# Fitting a nanobody to a pyrophosphokinase

An arginine on a strand of the target meets the starting nanobody in several ways at once: through a salt bridge, through hydrogen bonds and through packing. It belongs to 2-amino-4-hydroxy-6-hydroxymethyldihydropteridine pyrophosphokinase from Myxococcota.

Target sequence: MRVVIGLGTNLGDRLATMREAVRRIATFADVVSRSHVYETAPIGPDQPDYLNAAVLVEWRGTALDLLDELRRIEADLGRDREKEMRWGPRTMDLDMLWIDGLVVDEPRLSVPHPRMHERAFALAPLLDVAPEATNPRTNEHYTLPDGQTVTRSNRSL

Starting nanobody: QVQLQESGGGLEQPGGSLRLSCATSGVIFEINNAGWYRQAPGKQRELVATFDSEGIPYYADFVEGRFTISRDNAKNTVYLQMNGLRPEDTAVYYCHASIVDLETNELSAYWGQGTQVTVSS

Modelled complex:
């Protein structure tokens, strides 16, 4: 199945951490395409800007098995979702943004997020790697929302 | 402020051809993604053709090899060459582009106002 995995971080050597996450993903899935890197303002005060990016992968398993692989990478790179404050800094987030033609609504996984169409930080990198993507919940194509901007970095994954 | 303006629509016979243009204007910028969408009366807007951020084209299945998307970066213009037109291609065609402002690196998206394509039955 074709899956877009979102990468986000605002801690440590952000770009190096993203590149390492991509290398680890490549050990179990085929990385087809990589987005530009984007910078977004943090939600809470006194935090560094987030870096956001995405990769398109070919995956030969279930969505929940992929989630388990992604959670393992997050744990290895210092992510502790159980201890994180809602607004606190994070080392690395790996999220399934979109699965081609599939909706997943499980207790621990909802893909795509119902409001992803409102989130430029997710849509910009998603559209870099899958400009044809449709929301499987509505059958509408994703486009960047009016009135939102993201800053595109000159650095690559 | 970036503005998109479509042109090249009109009335055509089945099997005929049209070339749509989407001119972009503004300060120093780079086109990140660009594409063509269409909307027939009472229908949802649907993708016709688009470029990814690396410039690789994608076409909707209904295009069936009849249309070609291209761009001229020197003129900041995106084109849709439409051949083998059919009555079901009748719609308003919209340009959509995401643009990077090279002074600020901000990415923003824009829609054009649309150009009517009508193919007689």
């Amino acid at each position: 199945m074709r899956v877009v995995i979102g990468l986000g971080t605002n801690l440590g050597d952000r770009l190096a951490t993203m590149r390492e996450a991509v290398r680890r993903i490549a050990t179990f899935a085929d990385v087809v395409s990589r987005s530009h890197v984007y910078e977004t303002a943090p939600i809470g005060p006194d935090q560094p800007d987030y870096l956001n990016a995405a990769v398109l992968v070919e995956w030969r398993g279930t969505a929940l098995d992929l989630l388990d692989e992604l959670r393992r990478i997050e744990a290895d790179l210092g992510r502790d979702r159980e201890k994180e404050m809602r607004w606190g800094p994070r080392t690395m987030d790996l999220d399934m943004l979109w699965i081609d033609g599939l909706v997943v609504d499980e207790p621990r996984l909802s893909v795509p997020h119902p409001r992803m169409h409102e989130r430029a930080f997710a849509l910009a990198p998603l559209l870099d790697v899958a400009p044809e993507a449709t929301n499987p919940r509505t059958n509408e194509h994703y486009t960047l929302p009016d009135g939102q901007t993201v800053t595109r970095s000159n650095r690559s994954l | 402020q970036v503005q998109l303006q479509e042109s090249g629509g009109g009335l055509e016979q089945p099997g005929g051809s049209l070339r749509l243009s989407c001119a972009t204007s503004g300060v120093i910028f780079e086109i990140n993604n660009a594409g063509w969408y269409r909307q027939a009366p009472g229908k949802q807007r649907e993708l016709v053709a688009t470029f990814d951020s690396e410039g690789i084209p994608y076409y909707a299945d209904f295009v069936e090899g009849r249309f070609t998307i291209s761009r001229d970066n020197a003129k900041n213009t995106v084109y849709l060459q439409m051949n083998g037109l059919r009555p079901e291609d009748t719609a308003v065609y919209y340009c959509h582009a995401s643009i990077v402002d090279l002074e600020t690196n901000e990415l923003s998206a824009y829609w054009g106002q649309g150009t009517q394509v009508t193919v007689s039955s």

All structures and outcomes here are model predictions, not experimental findings. Numbering runs sequentially along each chain, making that arginine Arg152. Each variant is compared with the parent sequence, the best design so far, and its swaps carry forward only if it ranks higher.

## 1. Phe51→Leu + Tyr58→His

What happens when two aromatics in the binder's CDR2 loop shrink? The variant ranks far lower. Position 51 only grazes target Pro131 either way, while His58 keeps tyrosine's packing against target Glu132 and adds Pro131. These contacts don't explain the drop.

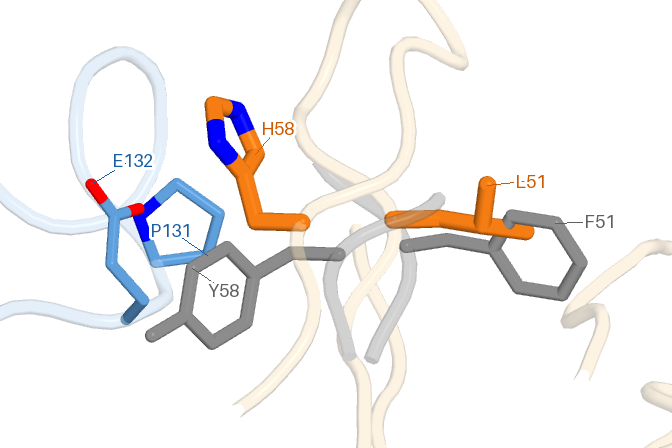
Phe51→Leu + Tyr58→His near target Pro131 and Glu132, with old side chains gray, new ones orange and target residues blue. Throughout, dashed lines are the polar contacts of just the one model drawn; the discussion ignores those that don't recur across predictions.

## 2. Ser98→Arg

Does a long, charged side chain suit this CDR3 position? It ranks lower. Serine skims target Leu144, whereas arginine rests against target Leu127. A charge may be poorly accommodated among these leucines.

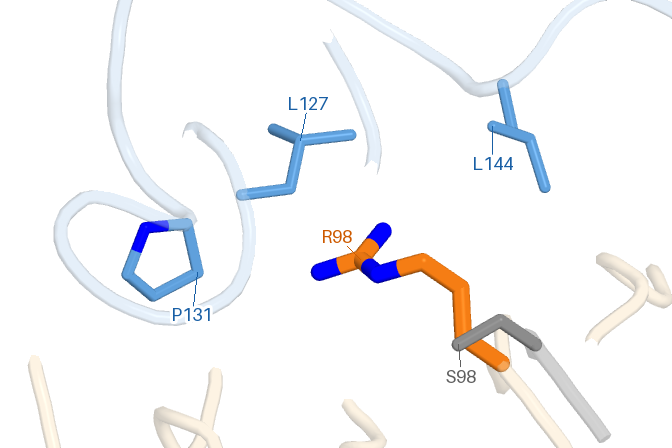
Ser98→Arg with target Leu127, Pro131 and Leu144.

## 3. Asn33→His + Tyr58→Asn

How do these CDR1 and CDR2 swaps fare together? They rank far lower. His33 loses asparagine's hydrogen bond to the backbone of target Leu127, and Asn58 only brushes target Glu132, where tyrosine packs. Either loss could matter.

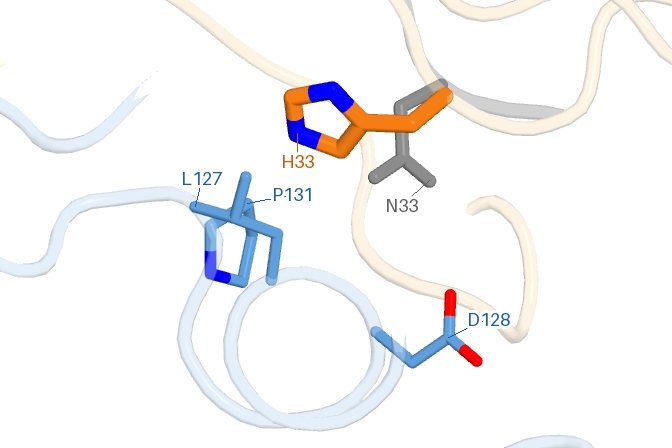
Asn33→His with target Leu127, Asp128 and Pro131.

## 4. Val100→Tyr

What does an aromatic ring do here in CDR3? The ranking hardly moves. Tyrosine packs against target Arg152 as valine does and adds a hydrogen bond to its backbone, with no apparent net benefit.

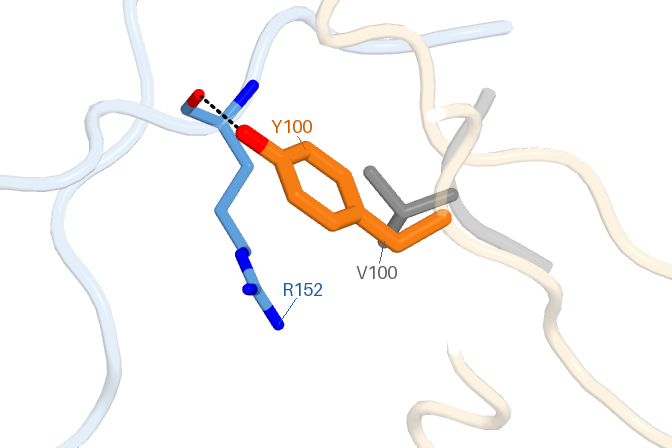
Val100→Tyr beside target Arg152.

## 5. Leu107→Pro + Ser108→Trp

Can CDR3 take proline and tryptophan side by side? This variant ranks far lower, and its position on the target cannot be reliably predicted. In the parent sequence, Ser108 makes no lasting contact, but Leu107 nestles against target Tyr38, Leu144 and Val150 and forms a backbone hydrogen bond with Val150. Proline, lacking a backbone NH, could disrupt that pairing, though tryptophan may contribute.

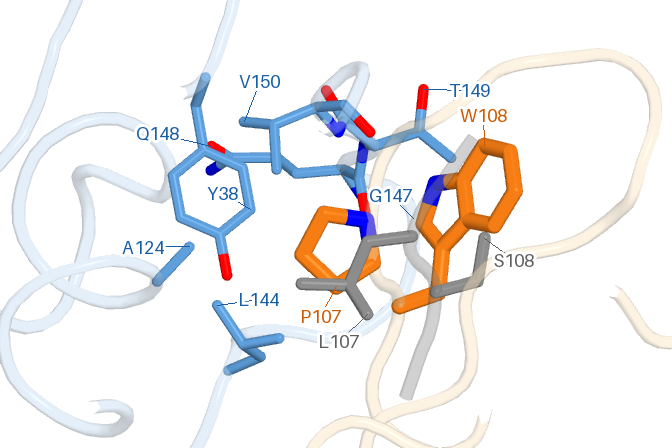
Leu107→Pro + Ser108→Trp laid onto the parent's pose, near target Tyr38, Leu144 and Val150.

## 6. Glu106→Gln

What if this CDR3 side chain loses its charge? The variant ranks higher and becomes the parent sequence. Glutamate only skims target Thr149, Val150 and Thr151, while glutamine settles against Thr149. A neutral amide may be easier to draw out of water beside this uncharged stretch.

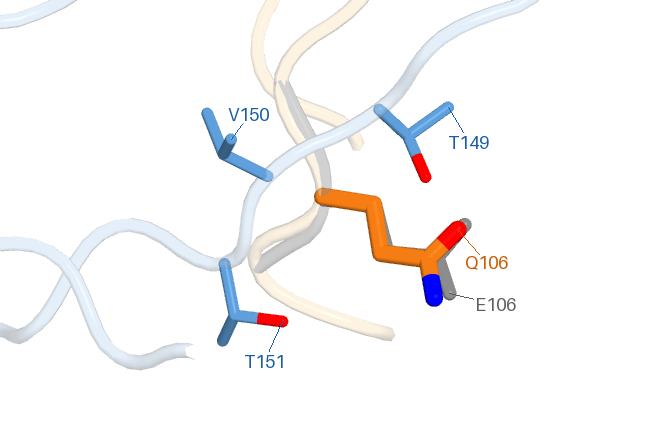
Glu106→Gln along target Thr149, Val150 and Thr151.

## 7. Tyr58→Asp

Can an acid replace the CDR2 tyrosine? The result ranks far lower. Packing against target Pro131 and Glu132 gives way to a negative charge close to Glu132, which suggests repulsion. Binder Gln106 also slips off target Thr149.

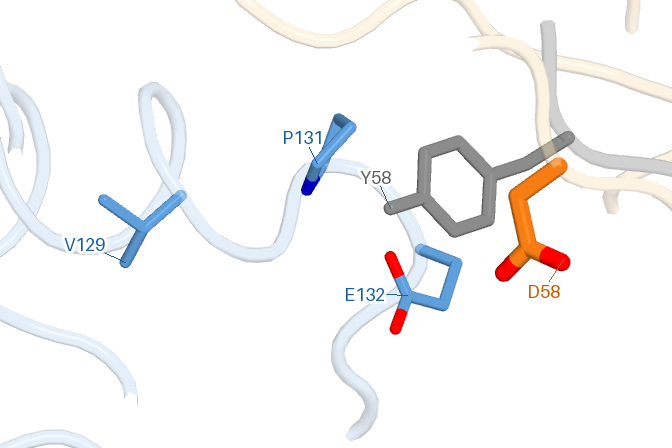
Tyr58→Asp with target Val129, Pro131 and Glu132.

## 8. Glu54→Asp

Does shortening this CDR2 acid matter? It ranks about the same. Glutamate grazes target Arg34 and aspartate grazes target Ser33, so the position appears peripheral.

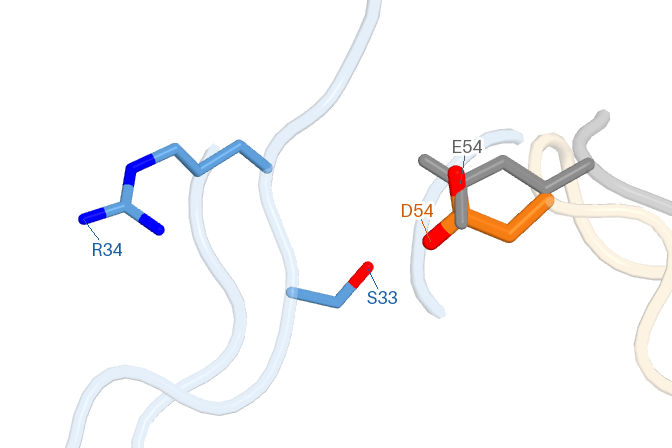
Glu54→Asp near target Ser33 and Arg34.

## 9. Tyr58→Arg

How does a positive charge fare at binder position 58? It ranks roughly level, so tyrosine stays. Arginine packs against target Glu132 but gives up Pro131. Its length and complementary charge may compensate for the missing ring.

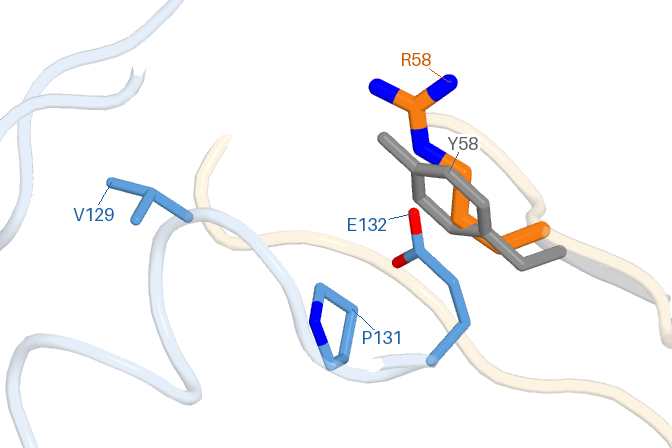
Tyr58→Arg with target Val129, Pro131 and Glu132.

## 10. Asp52→Glu

What comes of lengthening this CDR2 acid? The variant ranks lower. Its packing shifts from target Pro131 to Asp128, plausibly bringing like charges too close. Binder Ser53 also stops packing against target Asp128, and binder Gln106 against target Thr149.

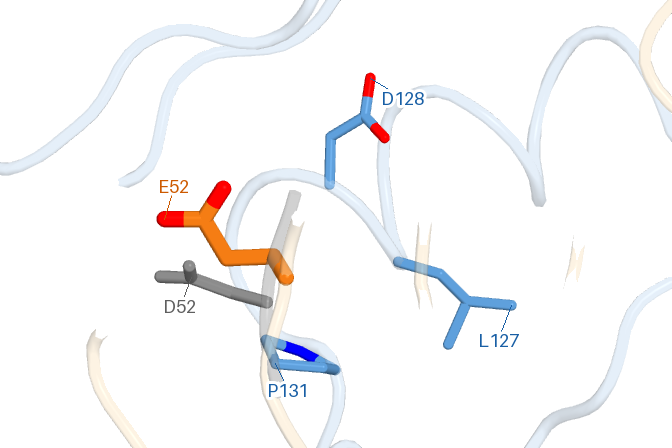
Asp52→Glu with target Leu127, Asp128 and Pro131.

## 11. Asn32→His + Asp52→Asn

What about a ring in CDR1 and an amide in CDR2? The pair ranks higher, and both swaps carry forward. His32 retains asparagine's hydrogen bonds to target Asp128 and Arg152, adds one to target Tyr38 and packs against target His36. Asn52 still rests on target Pro131, now without a charge near Asp128. Either swap could account for the gain.

Elsewhere, binder Tyr37 meets target Thr143, binder Ser53 trades packing against Asp128 for a hydrogen bond to His36, and binder Gln106 loosens from target Thr149.

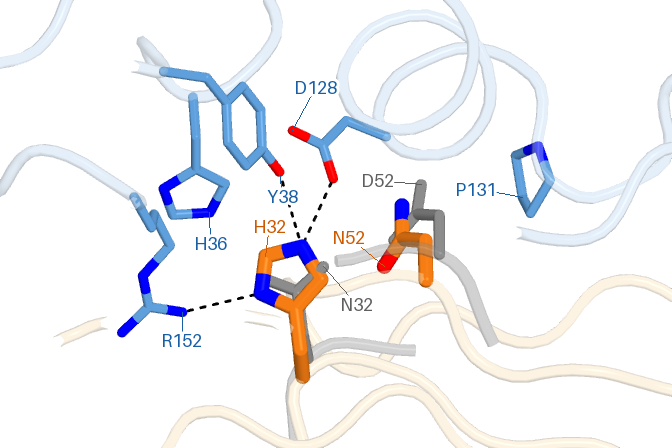
Asn32→His + Asp52→Asn among target His36, Tyr38, Asp128, Pro131 and Arg152.

## 12. Tyr58→Ala

Is a methyl group enough at binder position 58? Alanine ranks lower. It reaches target Glu132 but not Pro131, probably covering too little surface. New contacts from binder His32 to target Arg152, and from binder Asn52 to target Asp128's backbone, do not make up the difference.

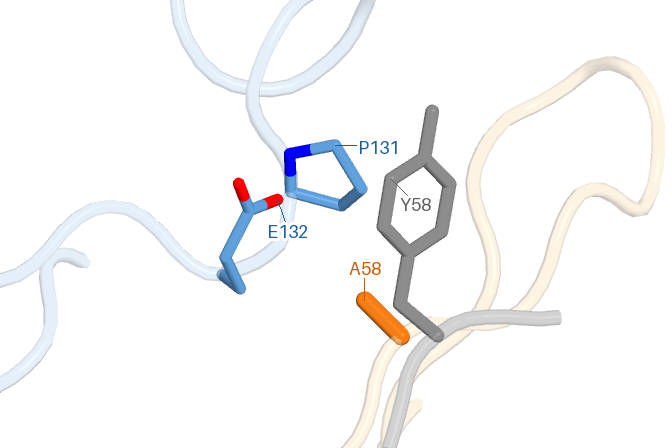
Tyr58→Ala beside target Pro131 and Glu132.

## 13. Gln106→Pro

How does CDR3 respond to a rigid residue here? The variant ranks far lower. Glutamine's light touch along target Thr149 to Thr151 shrinks to Val150 alone, and binder Val100 loses its packing against target Arg152 as binder His32 gains it. Proline may distort the backbone between binder Asn105 and Leu107, which both pair with the target strand.

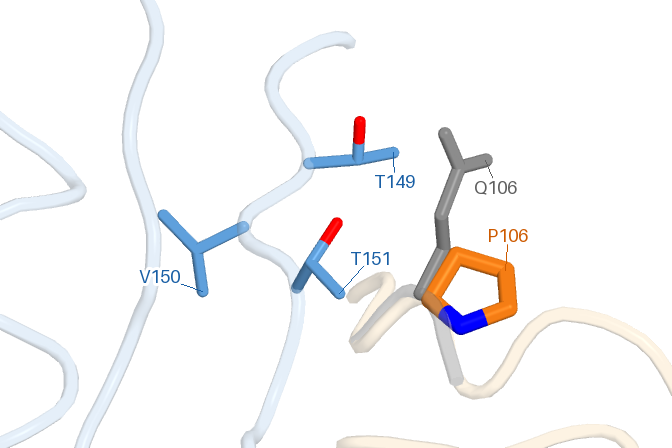
Gln106→Pro along target Thr149, Val150 and Thr151.

## 14. Ser53→Ala + Gln106→Glu

What if CDR2 drops a hydroxyl while CDR3 regains its acid? The combination ranks lower. Ala53 exchanges serine's hydrogen bond to target His36 for packing and a backbone hydrogen bond with target Asp128, while binder Tyr58 leaves target Pro131. Glu106 packs against target Thr149, so that contact alone does not ensure a gain.

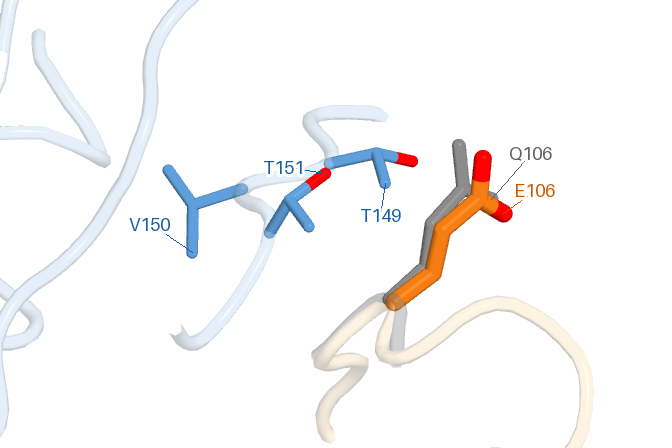
Gln106→Glu along target Thr149, Val150 and Thr151.

## 15. Ser98→Asn

Does a small amide suit binder position 98? It ranks higher and joins the parent sequence. Asparagine packs against target Leu144, which serine scarcely reaches, and binder Gln106 returns to target Thr149. It seems to fill the space without arginine's length or charge.

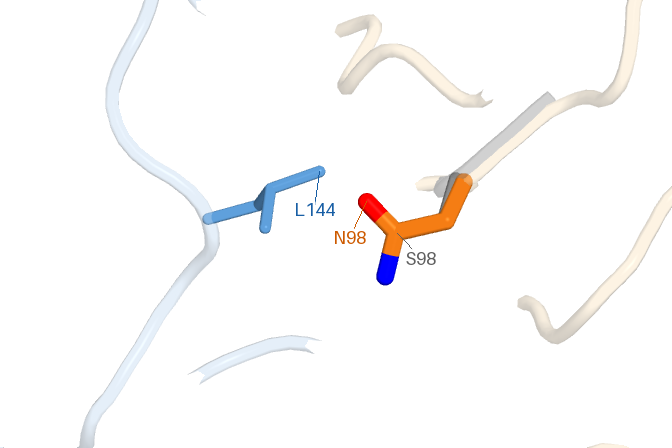
Ser98→Asn beside target Leu144.

## 16. Gln106→His

Can histidine stand in for this CDR3 glutamine? The ranking is essentially unchanged, and glutamine stays. Packing moves from target Thr149 to Thr151, suggesting that either threonine can partner a largely neutral, polar side chain.

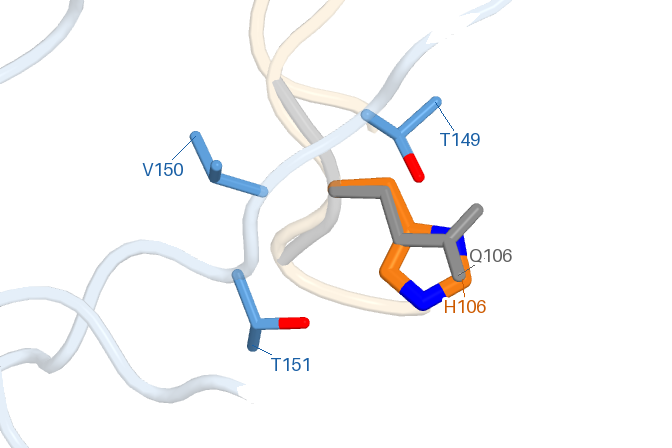
Gln106→His along target Thr149, Val150 and Thr151.

## 17. Ser53→Ala

What does this CDR2 swap do alone? It ranks about even. The hydrogen bond to target His36 disappears, leaving faint contact with His36 and target Asp128. That bond looks dispensable, which points to Glu106 as the liability in variant 14, although the parent sequence differs.

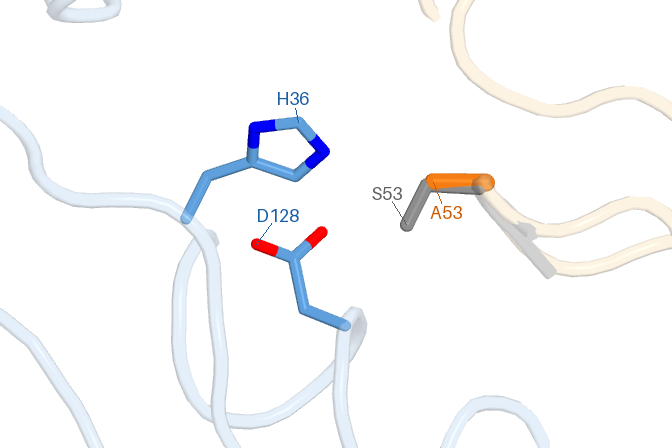
Ser53→Ala near target His36 and Asp128.

## 18. Tyr58→Ala + Asn98→Gln

How does trimming CDR2's tyrosine combine with extending CDR3's amide? The variant ranks lower. Gln98 keeps the packing against target Leu144, but Ala58 again loses target Pro131. Binder His96 gains target Thr143, while binder Gln106 loses target Thr149. Since Ala58 alone ranks lower in variant 12, glutamine's effect is unclear.

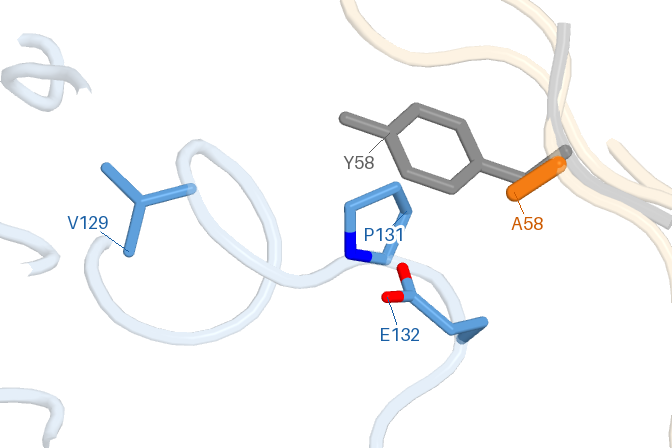
Tyr58→Ala with target Val129, Pro131 and Glu132.

## What this target wants

The best design is variant 15, carrying Asn32→His + Asp52→Asn + Ser98→Asn + Glu106→Gln. It ranks far higher than the start, with a confidently predicted interface.

Final nanobody: QVQLQESGGGLEQPGGSLRLSCATSGVIFEIHNAGWYRQAPGKQRELVATFNSEGIPYYADFVEGRFTISRDNAKNTVYLQMNGLRPEDTAVYYCHANIVDLETNQLSAYWGQGTQVTVSS

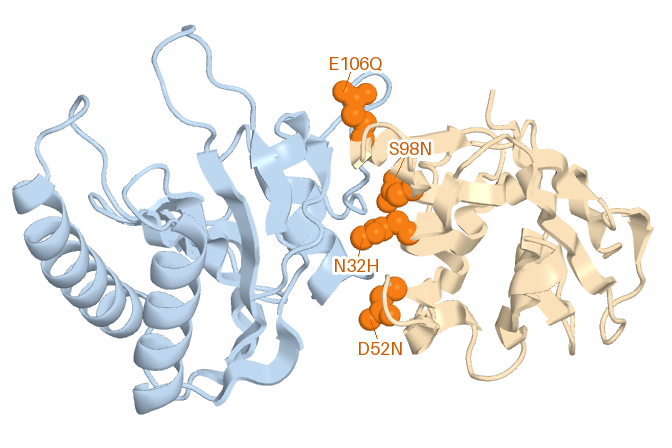
The final complex, with the target pale blue, the binder pale orange and changed side chains as orange spheres.

The predictions favor a CDR3 whose Asn105 and Leu107 pair backbones with target Arg152 and Val150, while binder Asn98, Leu107 and Ala109 cover target Leu144. In CDR1, Glu30 forms a salt bridge with target Arg152, and His32 hydrogen-bonds to target Tyr38, Asp128 and Arg152. Framework residues Tyr37, Gln44, Leu47 and Trp111 hold the target loop around His141.

On the binder, the favored side chains are a compact amide at 98, a neutral polar group at 106, and tyrosine or arginine at 58. His32 and Asn52 are supported only as a pair. The predictions argue against aspartate or alanine at 58, glutamate at 52 or 106, arginine at 98, and proline where CDR3 pairs with the target strand.